Recognition of a Lactococcin 972 family bacteriocin by a nanobody

A protein surface that mixes greasy and charged side chains poses a double problem: a binder must shield the nonpolar groups from water while finding partners for the charges it covers. The site studied here, on a Lactococcin 972 family bacteriocin from Bacillales, set a tryptophan and an isoleucine in a loop beside strands bearing lysines, glutamates and other polar residues. All structures and binding outcomes described here were computed, and none was measured in a laboratory.

Target sequence: MKKLFISALIAVSALSGLATNAFAFEKAHDSVTEGKTFSSSWQLADQSVGVWEMKYGFNTAWINEDYTHTYHNSLSSTAVVRNDNGTYDNQAGSQKWAKIEVTHNGTKIFYKIKF

Starting nanobody sequence: QVQLVESGGGSVQAGGSLRLSCAASGNISGIDLLGWFRQAPGKEREGVAALKTYSGRQYYADSVKGRFTVSLDNAKNTVYLQMNSLKPEDTALYYCAAEYYDPFFSSKGKGAKIYWGQGTQVTVSA

Predicted structure:
């Protein structure tokens, strides 16, 4: 079970003129812990119902790809994937899916949502 | 569902150029990859060029790198294949293809689906 990561950067949020909870949140998964290999396509999901969602996996329909897609109902979200070629990300605003899909390489692939 | 309509095929002499067009319509918000396959007689269908709609990243088969360019007009939902320095080996039926995956509408565990156009013939004479 992944724990919510809360940083001590609350004071940084006050510099934006609103004293809000600006904790960076991230949650990560990896293919090995999920028991996944890259012989055929698959997708897994994780969510906080009504708040955020991530879908991540391995696609073989056209190009073999490692992917993370993320969504948040009120904040922007960042989708992250890391494979043996590197770490890649993409961001989208609230109520939109952020998508990152990269050419597959490796046997332990990491998937992350940040917001 | 997604519909794809190709145009721009025809006959040219070696060294010539053609531009293929593919208009996408229907439920297009879930298209992540747009591009082109081709199939020559007696051969398997092969990928030619593709473009990631959200990033603009381009992919090419080695046999066409430097000669073909894929591009997208978002306002028209139309993907193009500019084919320069054409060779007889480029003779094939060219298919527009769209890889569709919309996280709002896909069930858990469902992968991407490919939609295909009907194809447009390109013939390159020596």
């Amino acid at each position: 079970m992944k724990k919510l990561f809360i940083s001590a950067l609350i004071a940084v949020s006050a510099l934006s003129g609103l004293a809000t909870n600006a904790f960076a949140f991230e949650k990560a998964h990896d293919s090995v812990t999920e028991g996944k290999t890259f012989s055929s396509s698959w997708q897994l999901a994780d969510q906080s119902v009504g708040v955020w969602e991530m879908k991540y996996g391995f696609n073989t329909a056209w190009i073999n790809e490692d992917y993370t897609h993320t969504y948040h109902n009120s904040l922007s979200s960042t989708a992250v994937v890391r494979n043996d070629n590197g770490t890649y990300d993409n961001q989208a605003g609230s109520q939109k899916w952020a998508k990152i899909e990269v050419t597959h390489n490796g046997t332990k692939i990491f998937y992350k949502i940040k917001f | 569902q997604v519909q794809l309509v190709e145009s721009g095929g025809g006959s040219v002499q070696a060294g010539g150029s053609l531009r293929l067009s593919c208009a996408a319509s229907g439920n297009i918000s879930g298209i992540d990859l747009l591009g082109w396959f081709r199939q020559a007689p007696g051969k398997e269908r092969e990928g030619v060029a593709a473009l990631k709609t959200y990033s603009g990243r381009q992919y090419y088969a080695d046999s066409v790198k430097g000669r073909f360019t894929v591009s997208l007009d978002n306002a028209k939902n139309t993907v193009y294949l500019q084919m320069n320095s054409l060779k007889p080996e480029d003779t094939a039926l060219y298919y527009c293809a769209a890889e569709y995956y919309d996280p709002f509408f896909s069930s858990k565990g469902k992968g991407a689906k490919i939609y295909w156009g009907q194809g447009t013939q390109v013939t390159v004479s020596a």

Residues are numbered sequentially along each chain, without an antibody numbering scheme. In the starting model, the binder's Leu33, Phe37, Ala50, Ala97, Glu99 and Ile114 surrounded target Trp62. Binder Asp32 and Lys52 formed salt bridges, and the CDR3 loop lay across the target's strands. Each variant carried one mutation and was compared with the running best, initially the starting nanobody.

Variant 1. Asp102Pro, in the binder's CDR3, left predicted binding essentially unchanged. The aspartate had no stable partner, and the proline only grazed target Lys55. Binder Tyr101 gained a hydrogen bond to target Asn59 and binder Phe105 settled against target Ala45, but the backbone of binder Pro103 lost its hydrogen bond to target Lys55. These changes may have offset one another, and the mutation was not kept.

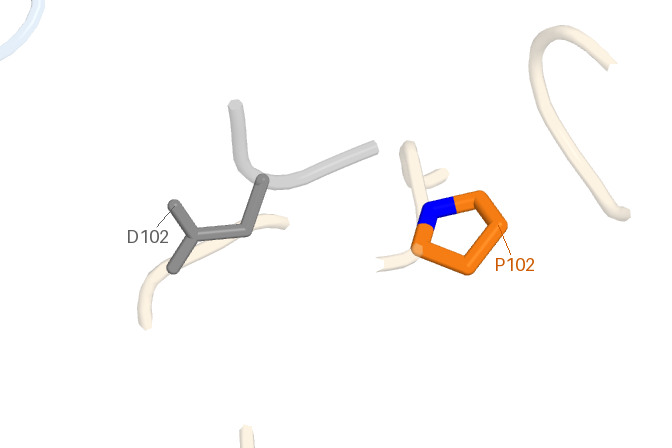
Asp102Pro, with the old binder laid onto the new pose, the old side chain gray and the new one orange; target residues, blue in these close-ups, are too distant to be drawn here. These views use one predicted model apiece and draw its polar contacts as dashes; the text goes by what most predictions agree on, which may be fewer bonds.

Variant 2. With Asp32Glu in CDR1, the nanobody underperformed in silico. Both acids formed a salt bridge with target Lys99 and lay near the like charge of target Glu101. The longer glutamate also packed against that lysine, and binder Tyr101 gained a hydrogen bond to target Asn59, while binder Phe104 left target Trp97. The contacts did not clearly explain the decline; Asp32 stayed.

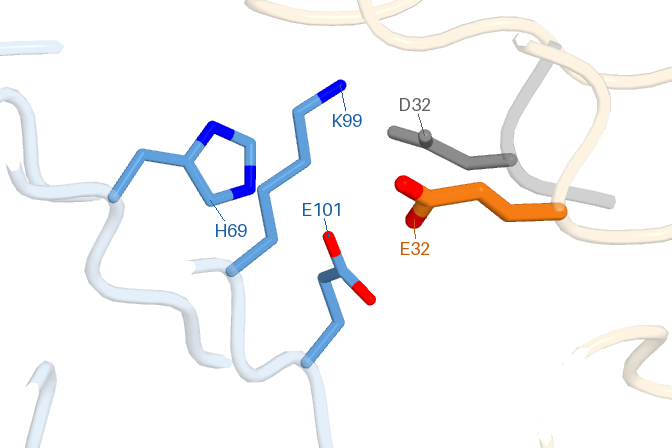
Asp32Glu with target His69, Lys99 and Glu101.

Variant 3. Ala97Leu, at the base of CDR3, was predicted to bind far worse. The alanine's methyl group had rested against target Trp62, whereas with leucine the complex could not be modelled reliably. The larger side chain probably took up room that the indole ring needed, and alanine was retained.

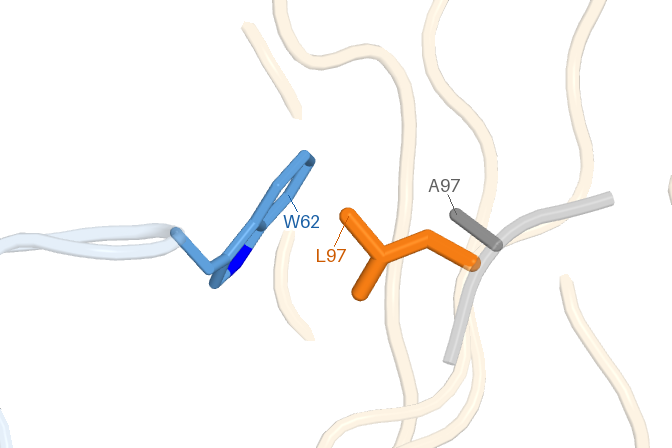
Ala97Leu with target Trp62.

Variant 4. Tyr101His, in CDR3, improved predicted binding. The tyrosine had packed against target His69 and made a backbone hydrogen bond to target Lys99. Histidine preserved both, added packing with target Asn59 and Tyr67, and hydrogen-bonded to target Glu101, although binder Phe104 lost contact with target Trp97. A compact imidazole, able to donate a hydrogen bond to a carboxylate, seemed to fit this polar patch better than a longer phenol. This variant became the running best.

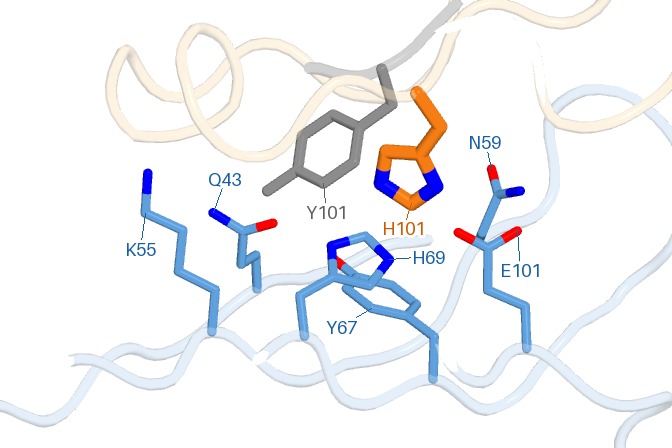
Tyr101His with nearby target residues, including Asn59, Tyr67, His69 and Glu101.

Variant 5. Ile114Ala, late in CDR3, greatly reduced predicted binding. Isoleucine had covered target Ala61 and Trp62, and the alanine variant yielded no dependable pose. Trimming the side chain presumably removed part of the nonpolar wall around the tryptophan, so the running best kept Ile114.

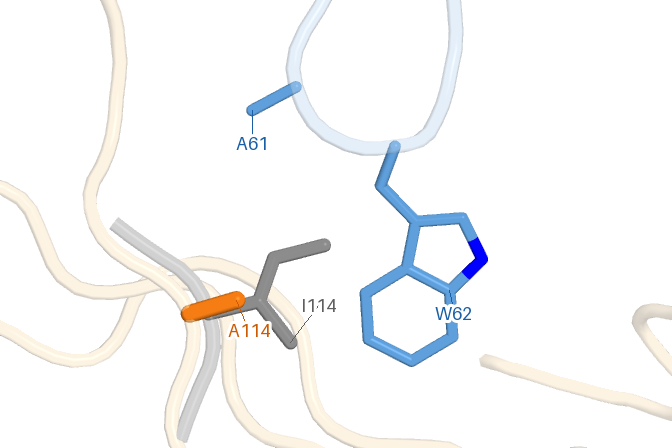
Ile114Ala laid onto the earlier design's pose, with target Ala61 and Trp62.

Variant 6. Tyr54Thr, in CDR2, outperformed the running best in silico by a wide margin. The tyrosine had hydrogen-bonded to the backbone of target Glu101, while threonine made no lasting contact. New hydrogen bonds appeared elsewhere, from binder Tyr59 to target Thr103 and from binder Glu99 to the backbone of target Trp62. The benefit therefore seemed indirect: removing a bulky ring may have let the rest of the interface seat more closely. Thr54 joined His101 in the new running best.

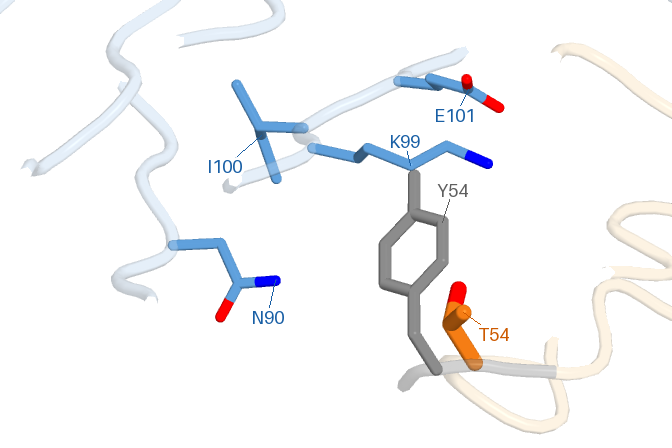
Tyr54Thr with target Asn90, Lys99, Ile100 and Glu101.

Variant 7. Predicted binding was sharply reduced by Gly35Ser, at the end of CDR1. Glycine had lightly brushed target Trp62; serine had no consistent contact, and the binder shifted on the target. Binder Leu33 and Ala97 lost their packing with the tryptophan, while binder Tyr59 moved against it and gave up its hydrogen bond to target Thr103. Even a small side chain apparently intruded on the space for the indole. Glycine was kept.

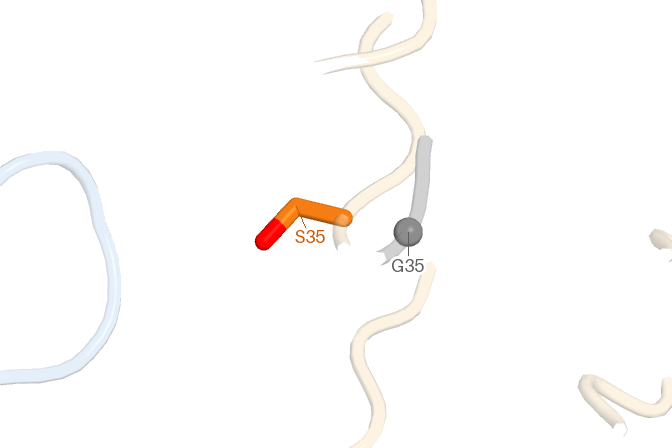
Gly35Ser, with the old binder laid onto the new pose and no target residue near enough to be drawn.

Variant 8. His101Tyr, which restored the original residue in the presence of Thr54, was predicted to bind much worse. Of the histidine's contacts, tyrosine retained only the packing with target His69. Binder Asp32 lost its salt bridge to target Lys99 and approached the like charge of target Glu65, and the hydrogen bonds gained in variant 6 disappeared. Binder Lys108 picked up contacts with target Gln43 and Asn59, evidently too little to compensate. Histidine was thus favored with either residue at binder position 54, and it remained.

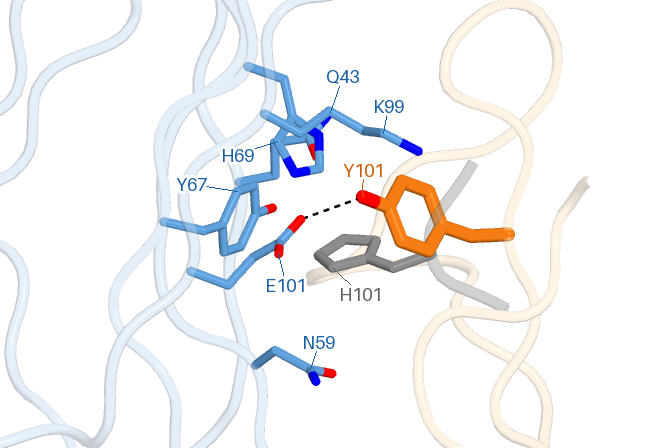
His101Tyr with nearby target residues, including Asn59, Tyr67, His69, Lys99 and Glu101.

Variant 9. The CDR3 mutation Gly111Pro underperformed heavily in silico and was dropped. Neither residue touched the target consistently, yet hydrogen bonds were lost between binder Tyr59 and target Thr103, binder His101 and target Glu101, and the backbone of binder Pro103 and target Lys55. Glycine can adopt backbone angles closed to proline, so the mutation may have reshaped the loop and displaced distant contacts.

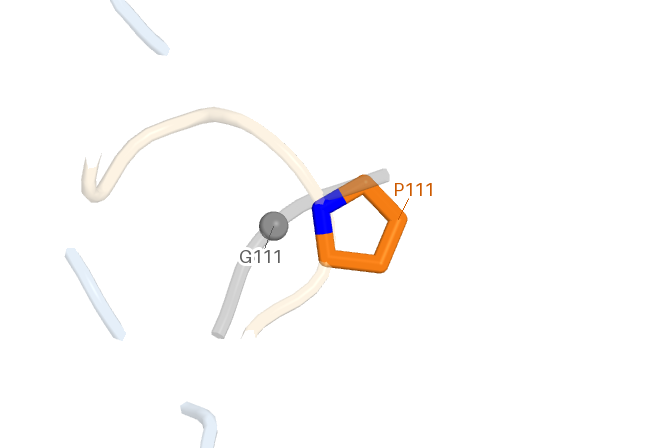
Gly111Pro, with the old binder laid onto the new pose and no target residue within drawing range.

Variant 10. For Tyr59Leu, in CDR2, predicted binding was much reduced. Tyrosine had laid its ring against target Ile63 and hydrogen-bonded to target Thr103; with leucine, no credible complex emerged. Leucine is nonpolar but lacks the flat ring, the reach and the hydroxyl, and any of these losses could have mattered. Tyr59 was retained.

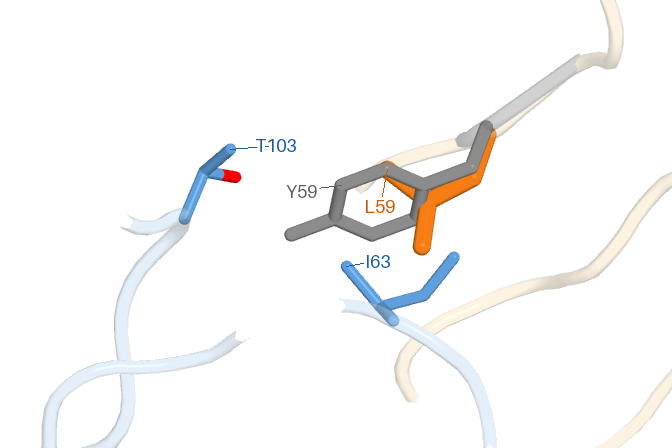
Tyr59Leu laid onto the earlier design's pose, with target Ile63 and Thr103.

Variant 11. Gly35Leu was predicted to bind far worse than the running best. Where glycine had just reached target Trp62, leucine left the binder without a well-defined pose. Since polar serine and nonpolar leucine both fared badly, the likely obstacle was side-chain volume, and Gly35 stayed.

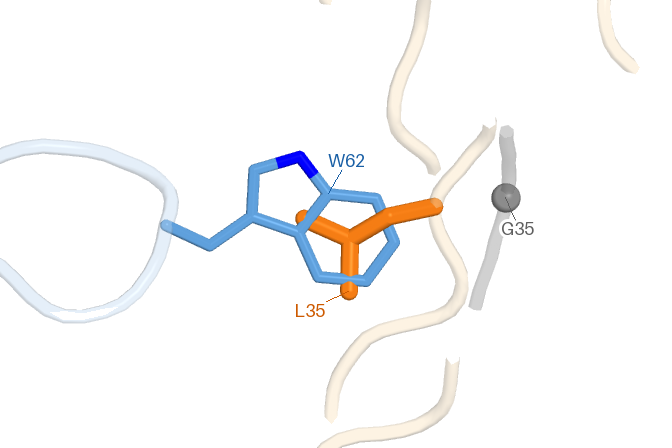
Gly35Leu laid onto the earlier design's pose, with target Trp62.

Variant 12. Pro103Glu, in CDR3, strongly underperformed in silico. Proline had packed against target His69, Trp97 and Lys99, with its backbone hydrogen-bonded to target Lys55. Glutamate found no stable partner, despite those lysines. The salt bridge of binder Asp32 also broke, as did the hydrogen bond from binder Glu99 to the target Trp62 backbone and the packing of binder His101 against target Asn59. Proline, which was kept, probably supplied both a nonpolar surface and a rigid backbone that a flexible acid could not replace.

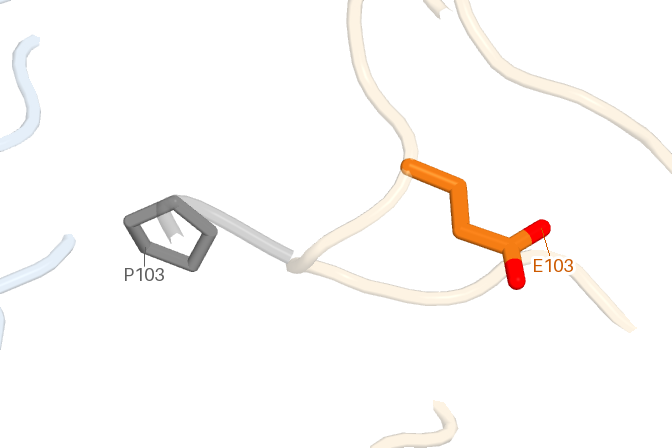
Pro103Glu, with the old binder laid onto the new pose and no target residue close enough to show.

Variant 13. Ala112Asp, in CDR3, brought a large reduction in predicted binding and was discarded. Alanine had made only glancing contact with target Asn59 and Ala61, and the aspartate variant could not be placed with confidence. Added bulk, or the cost of removing water from a carboxylate, could have been responsible.

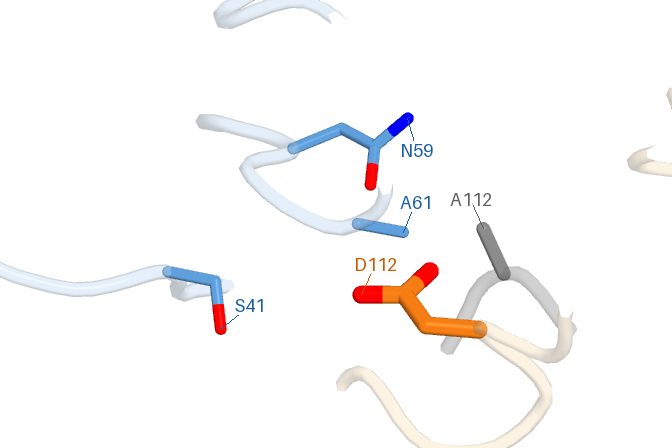
Ala112Asp laid onto the earlier design's pose, with target Ser41, Asn59 and Ala61.

Variant 14. With Ala112Val, the nanobody was predicted to bind much worse. Valine did not maintain the alanine's light contacts, and the pose moved, breaking the hydrogen bonds from binder Glu99 to the target Trp62 backbone and from binder Ser106 to target Gln43. Because an uncharged replacement also suffered, limited space was the simplest explanation for both results at this position. Alanine remained.

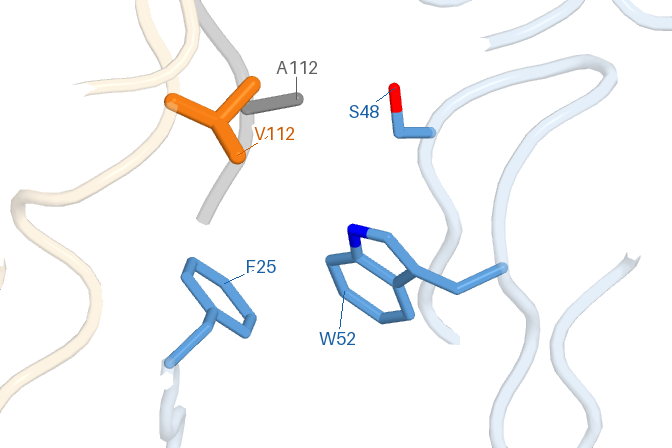
Ala112Val, with the old binder laid onto the new pose and target Phe25, Ser48 and Trp52 drawn.

Variant 15. Glu99Ala, in CDR3, severely reduced predicted binding. The glutamate had packed against target Trp62 and hydrogen-bonded to its backbone and to target Asn59, while lying near the like charge of target Glu65. Alanine removed that possible repulsion but gave no trustworthy pose. The hydrogen bonds and packing apparently outweighed the electrostatic cost, and Glu99 was kept.

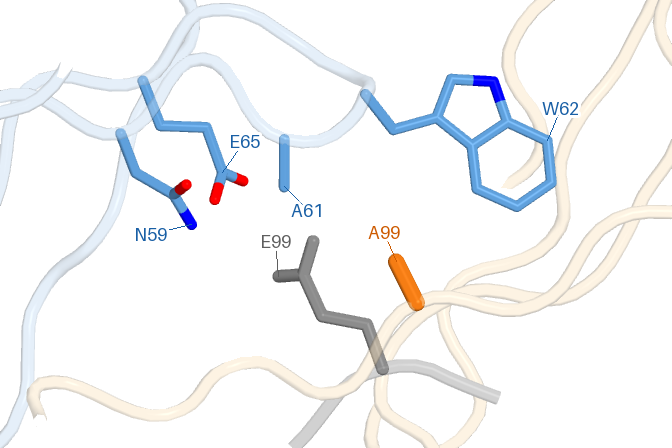
Glu99Ala with target Asn59, Ala61, Trp62 and Glu65.

The best design overall was variant 6, carrying Tyr54Thr and Tyr101His. It was predicted to bind far better than the starting nanobody, with a confidently modelled interface.

Final nanobody sequence: QVQLVESGGGSVQAGGSLRLSCAASGNISGIDLLGWFRQAPGKEREGVAALKTTSGRQYYADSVKGRFTVSLDNAKNTVYLQMNSLKPEDTALYYCAAEYHDPFFSSKGKGAKIYWGQGTQVTVSA

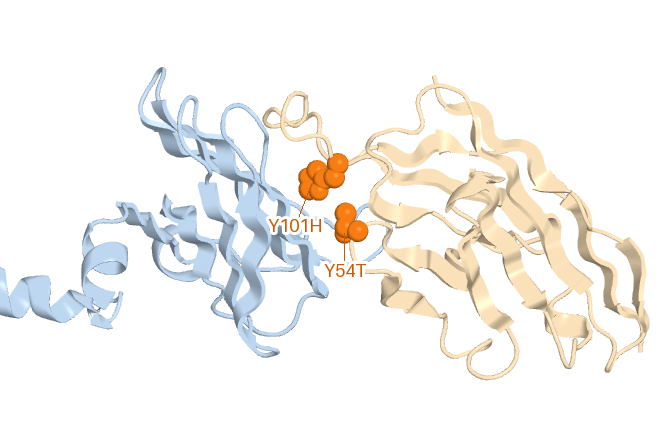
The final complex, with the target pale blue, the binder pale orange and the side chains that differ from the start as orange spheres.

The predictions favored, first, a closely fitted cradle for target Trp62, lined by binder Leu33, Phe37, Ala50, Ala97 and Ile114. It called for no side chain at binder position 35, a small one at 97 and a substantial nonpolar one at 114. At its edge, the models preferred binder Glu99 for hydrogen bonding to the target's Trp62 backbone and Asn59, and binder Tyr59 for spanning target Ile63 and Thr103.

Along the target's strands, they favored a compact polar ring at binder position 101, proline at 103 and the shorter acid at 32, opposite target Lys99. Binder Lys52 paired with target Glu65 and Glu101, and binder Ser106 with target Gln43, though neither was varied. At binder position 54, small threonine was preferred to tyrosine even at the cost of a direct contact. The changes to avoid, on these predictions, were added bulk at binder positions 35, 97 and 112, proline in place of Gly111, and loss of the side chains at 59, 99, 103 and 114.